# Mutations in a nanobody designed against bacterioferritin

The target was bacterioferritin, an iron-storage protein, from Geobacteraceae. The site was a mostly helical surface mixing charged and hydrophobic side chains.

Target sequence: MKGNEKIIEHLNARLAEELTAINQYFVHAEMCENWGYERLHGIIRKRSIDEMKHAEKLIARILFLDGKPIVSNLNKVHIGAEVPKMHENDHSAEEMAIRGYNESIRLSVEVGDNGTRELLESILKDEEDHIDLIEAQLDQINQMGVQNYLVEQID

Starting nanobody (VHH): QVKLQQSGGGLVQPGGSLRLSCAASESISSRSIMGWYRQAPGNQRELVATILIRGQTYYADSVKGRFTISRDNAKNTVYLQMNNLEPGDTAVYYCNLLQRLRGGGSEDYWGQGTQVTVSS

Co-folded model of the target and the binder:
């Protein structure tokens, strides 16, 4: 099915964000495992896998609209050297994703592409769940201090 | 409902500067993302700058190094300092607040728009 060119452009922009998030979250998860924070490893690794599933759905939609998926155009990856900075960088990635999905949803409404709208709304819900979890981690660090927080991350 | 009141803007010569302001009618939540968009005639609204909940800033490539977004939480106000303005910056500028809702979802709030015209 031949899709709207601007929609395909937006889907590729969201795909670039997802591919960037996969790499960032995967590295953070492996750093946490290397330090023995097994609980954090599991949480962050699952988030990376969620982003892989989002990328799969975006690619499928681009192909359905007879577009070309672009997978070589990544945004900058921001690796934190410590757990608090990892959470801060991952929070910022989720904020930009939430803004980007809202922008693309507005376009899909404007052009009457309900199939794209529905897909993007489902992904946005997942991103909101991600940012809520990250914010809870940052709140715990603020309330109990990083050393106490990290003790609870050793499974 | 949050209301966004914009001020600033106007006519300026190339190379000039303007400062846009956007005041929210209610306290800006720690869960809200603010930004500036612009729309030239015949074009879609585009993101110009955004300031994230924790203070990180992002800019469109076309304005990097010339524009600065900032926020004053005590005044519930976001600013856009625009330096070295070019004719290509001519547009209606819109303040945006993306407010995350308890229980999920988000809502966009938009200011009324402020005309910026860069002409000799």
């Amino acid at each position: 099915m031949k899709g709207n060119e601007k929609i395909i452009e937006h889907l590729n922009a969201r795909l670039a964000e997802e591919l960037t998030a996969i790499n960032q979250y995967f590295v953070h998860a492996e750093m946490c495992e290397n330090w023995g924070y097994e609980r954090l490893h599991g949480i962050i690794r699952k988030r990376s896998i969620d982003e892989m599933k989002h990328a799969e759905k975006l690619i499928a939609r681009i192909l359905f609209l007879d577009g070309k998926p672009i997978v070589s155009n990544l945004n900058k990856v921001h690796i934190g050297a410590e757990v608090p900075k990892m959470h801060e960088n991952d929070h910022s990635a989720e904020e930009m994703a939430i803004r980007g999905y809202n922008e693309s949803i507005r376009l899909s409404v404007e052009v009457g592409d309900n199939g794209t709208r529905e897909l993007l709304e489902s992904i946005l819900k997942d991103e909101e769940d991600h940012i809520d979890l990250i914010e809870a981690q940052l709140d715990q660090i603020n309330q109990m201090g990083v050393q106490n927080y990290l003790v609870e991350q050793i499974d | 409902q949050v209301k966004l009141q914009q001020s600033g803007g106007g006519l300026v010569q190339p190379g000039g500067s303007l400062r846009l302001s956007c005041a929210a009618s209610e306290s800006i939540s720690s869960r809200s993302i603010m930004g500036w968009y612009r729309q030239a005639p015949g074009n879609q609204r585009e993101l110009v700058a955004t300031i994230l909940i924790r203070g990180q800033t992002y800019y469109a490539d076309s304005v990097k190094g010339r524009f600065t977004i900032s926020r004053d939480n005590a005044k519930n106000t976001v600013y856009l300092q625009m330096n070295n303005l070019e004719p290509g910056d001519t547009a209606v500028y819109y303040c945006n607040l993306l407010q995350r809702l308890r229980g999920g979802g988000s809502e966009d709030y938009w200011g009324q728009g402020t005309q910026v015209t860069v002409s000799s």

Residues are numbered sequentially along each chain, not by an antibody scheme, and all mutations were in the binder. All structures and binding outcomes were computed predictions, not measurements.

1. T50N replaced Thr50 in CDR2, which lay against target Met96 and Arg99 and hydrogen-bonded to the latter. The mutant ranked far lower than the starting design and had no reliable pose. Asparagine lacks threonine's methyl group and may have been too polar for the methionine and the arginine's hydrocarbon stem.

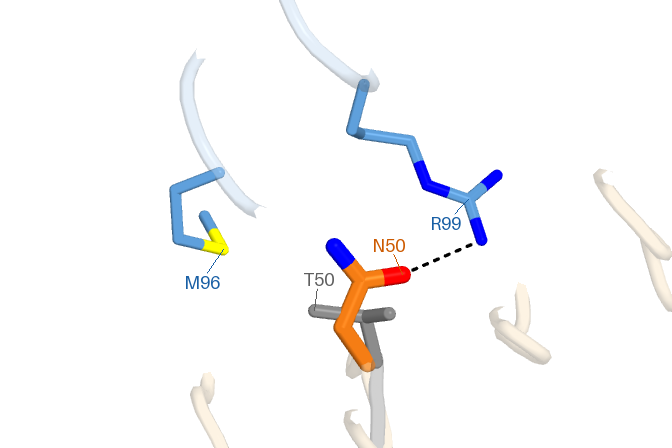
T50N is shown with the old side chain in gray, the new one in orange, and target Met96 and Arg99 in blue. Each close-up shows one of several predicted models, with close polar atoms joined by dashes; the discussion ignores those that don't recur across predictions.

2. L52D put aspartate in place of CDR2 Leu52, which touched target Ser92, Glu95 and Met96. It ranked far lower than the start. No dependable binding mode emerged, plausibly because the mutation removed hydrophobic contact and placed a negative charge beside target Glu95.

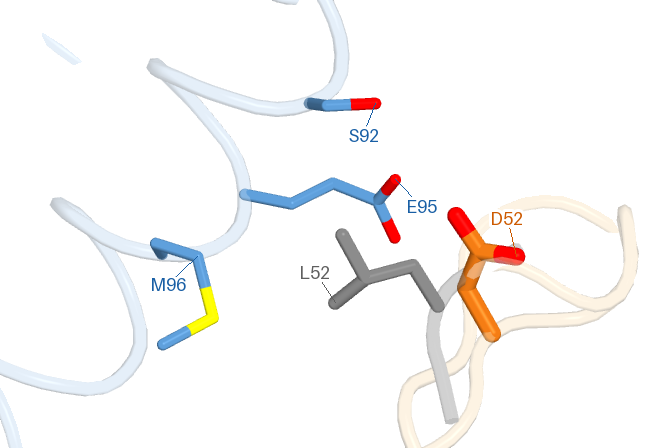
L52D is laid onto the earlier design's pose, with target Ser92, Glu95 and Met96.

3. D108N neutralized Asp108 in CDR3, the salt-bridge partner of target Arg106. The result was a far lower rank and an uncertain pose. Because asparagine is about the size of aspartate, the lost charge was the likely cause.

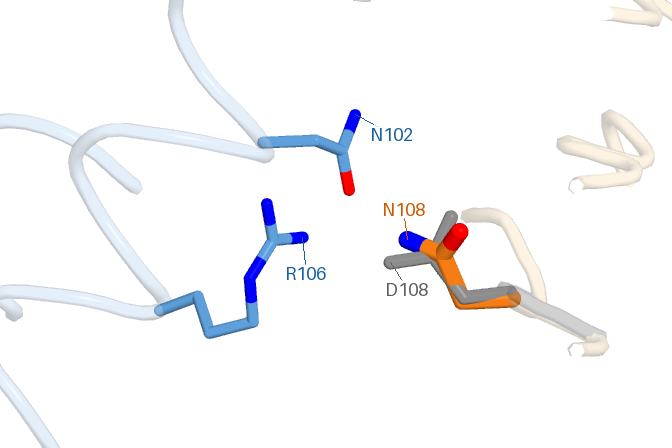
D108N is shown with target Asn102 and Arg106.

4. L98V shortened CDR3 Leu98, which rested on target Arg99 and Asn102. This mutant ranked far lower and could not be placed with confidence. Valine may have been too short to reach the same surface.

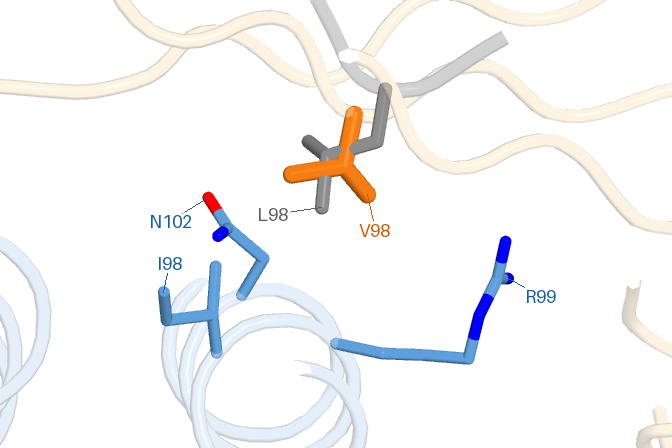
L98V appears beside target Ile98, Arg99 and Asn102.

5. L52I exchanged the leucine contacting target Ser92, Glu95 and Met96 for its isomer. It ranked far lower, with no trustworthy pose. Size and hydrophobicity were conserved, which suggested that side-chain shape mattered.

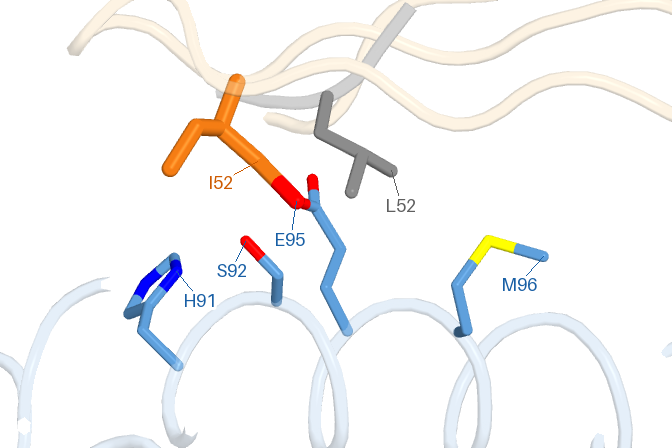
L52I is shown with target His91, Ser92, Glu95 and Met96.

6. L52F substituted an aromatic ring for the same leucine over target Ser92, Glu95 and Met96. The mutant ranked lower than the start. Its placement was uncertain, but the ring may have been too bulky for this patch.

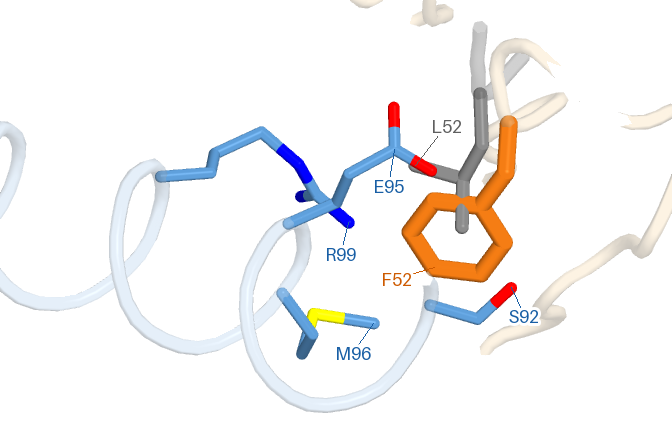
L52F appears with target Ser92, Glu95, Met96 and Arg99.

7. G35Y added a large side chain at CDR1 Gly35, which only grazed target Arg99. It ranked far lower and gave no reliable complex. Tyrosine possibly crowded that arginine or the neighboring binder residues.

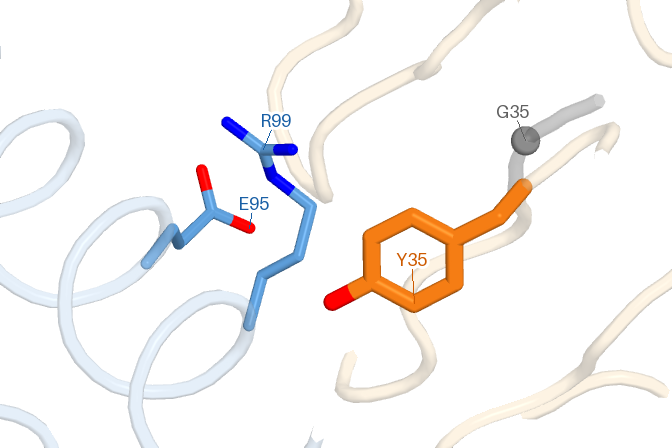
G35Y is shown with target Glu95 and Arg99.

8. S32K changed CDR1 Ser32, which had no consistent contact with the target. The mutant ranked higher and became the best design so far, so S32K was carried forward. Lys32 made no lasting contact either, and binder Leu47 lost its contact with target Arg99. The contacts did not explain the gain.

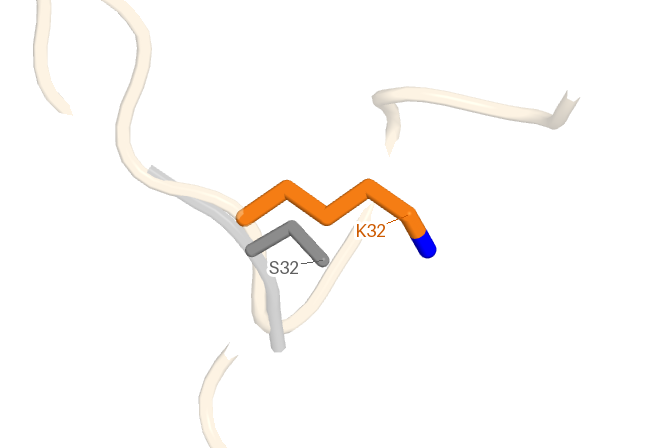
S32K is shown with no target residue close enough to be drawn.

9. T50F, added to the S32K design, replaced the threonine that touched target Met96 and hydrogen-bonded to Arg99. It ranked far higher, and S32K/T50F was carried forward as the best design so far. Phe50 lay against both target residues without the hydrogen bond. Binder Gln56 traded a hydrogen bond to target Ser92 for contact with His78. Binder Tyr58 left target Met96, and binder Ile33 lost a backbone hydrogen bond to target Arg99. Taken with T50N, this suggested that nonpolar coverage of the methionine and the arginine stem was worth more here than hydrogen bonding.

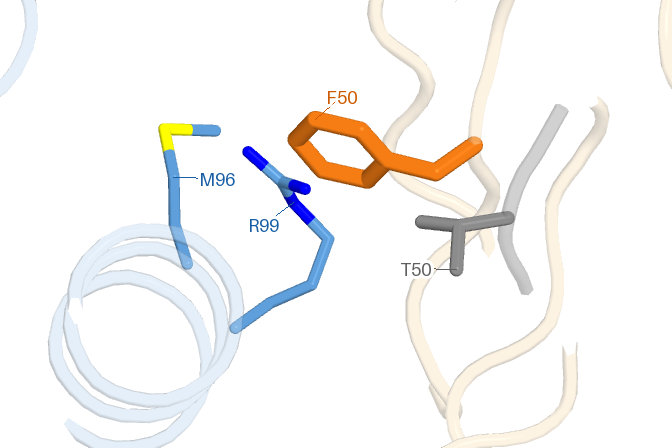
T50F appears beside target Met96 and Arg99.

10. R100S truncated CDR3 Arg100, which leaned on target Ile131 and formed a salt bridge with Glu135. The mutant ranked far lower than S32K/T50F. Ser100 only brushed target Ile98 and Glu128, and binder Gln56 left target His78. New polar contacts from binder Arg31, Gln44 and Ser106 apparently could not replace the arginine's reach and charge.

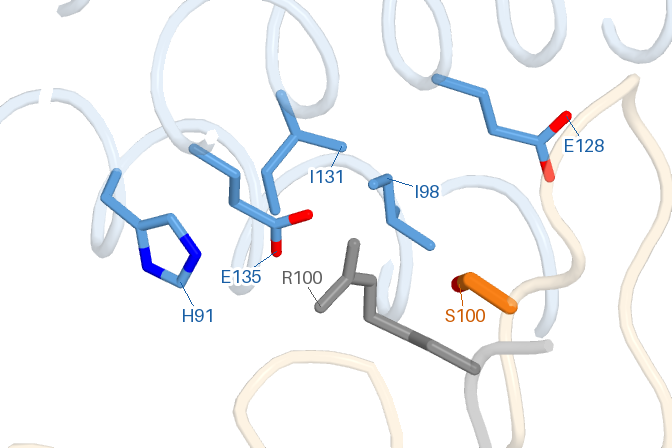
R100S is shown with target His91, Ile98, Glu128, Ile131 and Glu135.

11. L52Y placed tyrosine where leucine met target Ser92, Glu95 and Met96. A far lower rank followed. Tyr52 kept only the latter two contacts, and framework Tyr37 lost its hydrogen bond to target Arg106. The larger side chain may have disturbed how the binder sat on the helix.

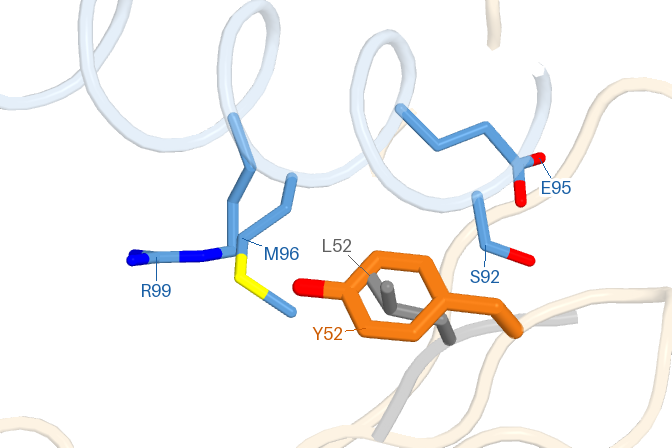
L52Y appears with target Ser92, Glu95, Met96 and Arg99.

12. D108G removed the side chain that lay against target Arg106 and paired with its charge. It ranked far lower than the best design so far. Gly108 had no persistent contact, and the pose shifted. Binder Tyr37 lost its hydrogen bonds to target Arg99 and Arg106, and binder Gln56 left target His78. Together with D108N, this pointed to the salt bridge as an anchor.

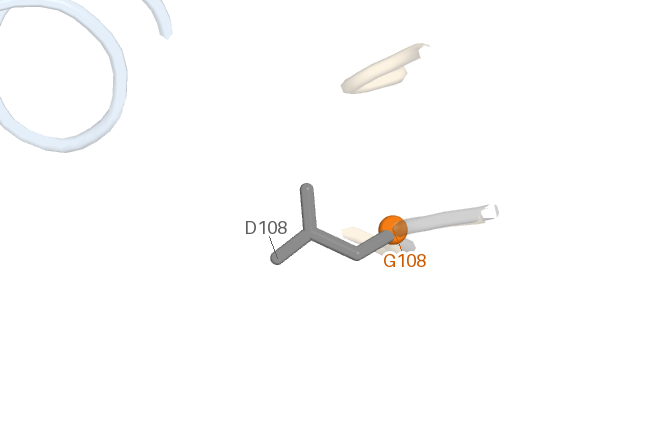
D108G is shown with the old binder laid onto the new pose and no target residue near enough to be drawn.

13. R54P replaced CDR2 Arg54, which touched target Glu88 and hydrogen-bonded to His91. The mutant ranked far lower, and its position on the target was uncertain. Proline cannot donate that hydrogen bond, and its rigid backbone may also have distorted the loop.

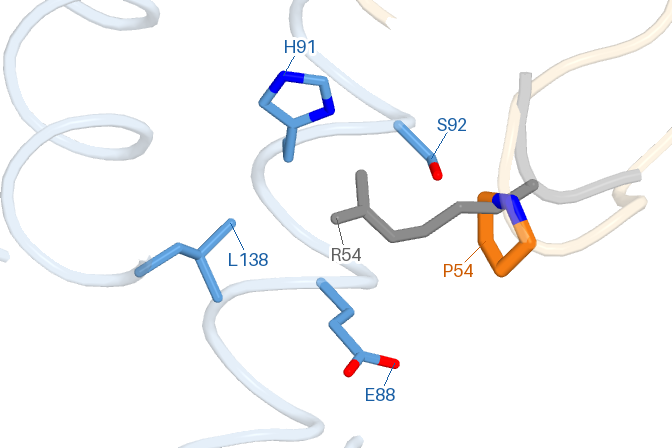
R54P is shown with target Glu88, His91, Ser92 and Leu138.

14. R100L put leucine in place of the arginine that contacted target Ile131 and paired with Glu135. It ranked lower than the best design so far. Leu100 rested on target Ile98 and Ile131, without a salt bridge. Binder Ser106 gained hydrogen bonding to target Glu128, while binder Ile33 and Gln56 lost contact with target Arg99 and His78, respectively. The milder drop than with serine suggested that hydrophobic contact supplied part of the arginine's value and charge the rest.

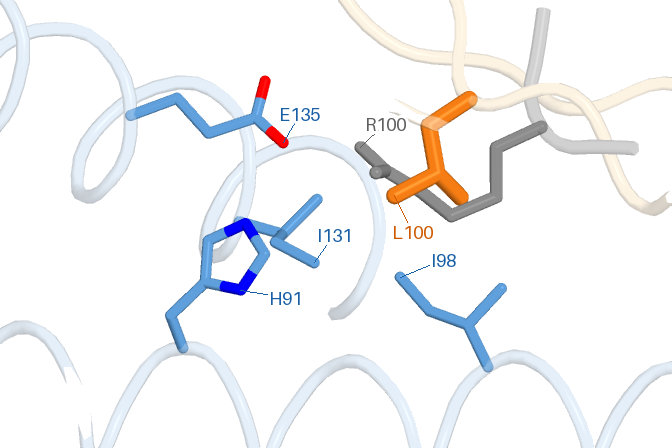
R100L appears beside target His91, Ile98, Ile131 and Glu135.

15. L52I, now in the S32K/T50F background, again altered the leucine against target Ser92, Glu95 and Met96. The mutant ranked lower. Ile52 touched the same residues, but binder Gln56 moved from target His78 to Met96, and binder Leu98 lost target Ile98. Binder Arg31 and Asn96 gained polar contacts. Branching nearer the backbone probably gave a poorer fit despite the unchanged partners.

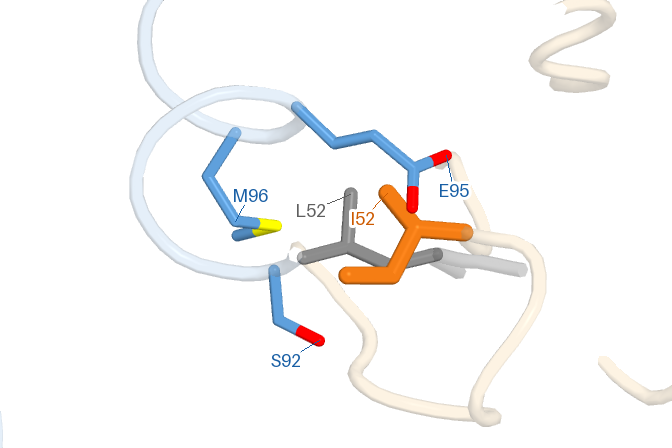
L52I is shown with target Ser92, Glu95 and Met96.

16. F50W enlarged the CDR2 ring covering target Met96 and Arg99. It ranked far lower than the best design so far. Trp50 kept those contacts and reached target Gly100 and Glu103. Binder Tyr37 and Asn96 gained contacts with target Arg99, while binder Leu98 lost target Ile98. Tryptophan may have overfilled the space, so touching more residues did not mean fitting better.

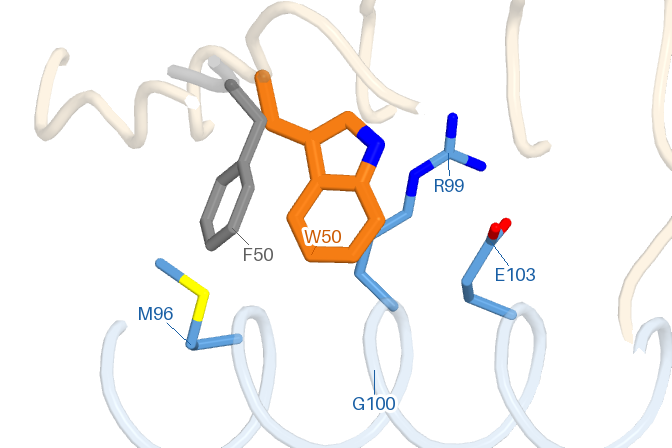
F50W appears with target Met96, Arg99, Gly100 and Glu103.

The best design overall was S32K/T50F, which ranked far higher than the start and had a confidently predicted interface.

Final sequence: QVKLQQSGGGLVQPGGSLRLSCAASESISSRKIMGWYRQAPGNQRELVAFILIRGQTYYADSVKGRFTISRDNAKNTVYLQMNNLEPGDTAVYYCNLLQRLRGGGSEDYWGQGTQVTVSS

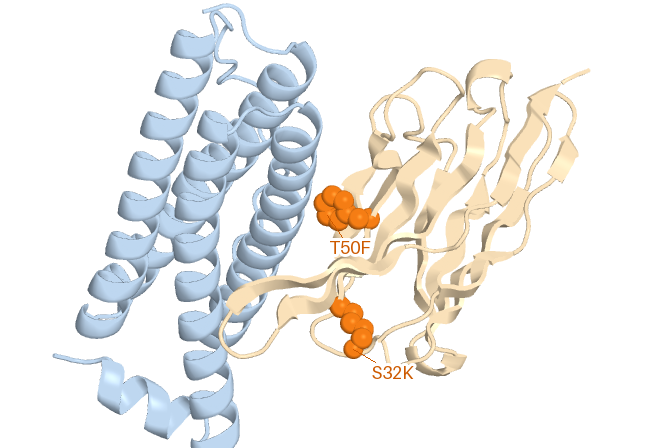
The final complex is shown with the target in pale blue, the binder in pale orange, and the S32K/T50F side chains as orange spheres.

The predictions favored a closely fitted hydrophobic center, with binder Phe50 over target Met96 and Arg99, binder Leu52 over target Ser92, Glu95 and Met96, and binder Leu98 against target Ile98, Arg99 and Asn102. Around it they favored complementary polar partners: binder Asp108 for target Arg106, binder Arg100 for target Glu135, and binder Arg54 for target Glu88 and His91. Framework Tyr37 hydrogen-bonded to target Arg99, Glu103 and Arg106 but was never varied, and binder Lys32 was preferred to serine for no evident structural reason.

For predicted binding, the binder changes to avoid were asparagine or tryptophan at position 50; acidic, aromatic or beta-branched residues at 52; shortening at 98; bulk at 35; proline at 54; and loss of charge at 100 or 108.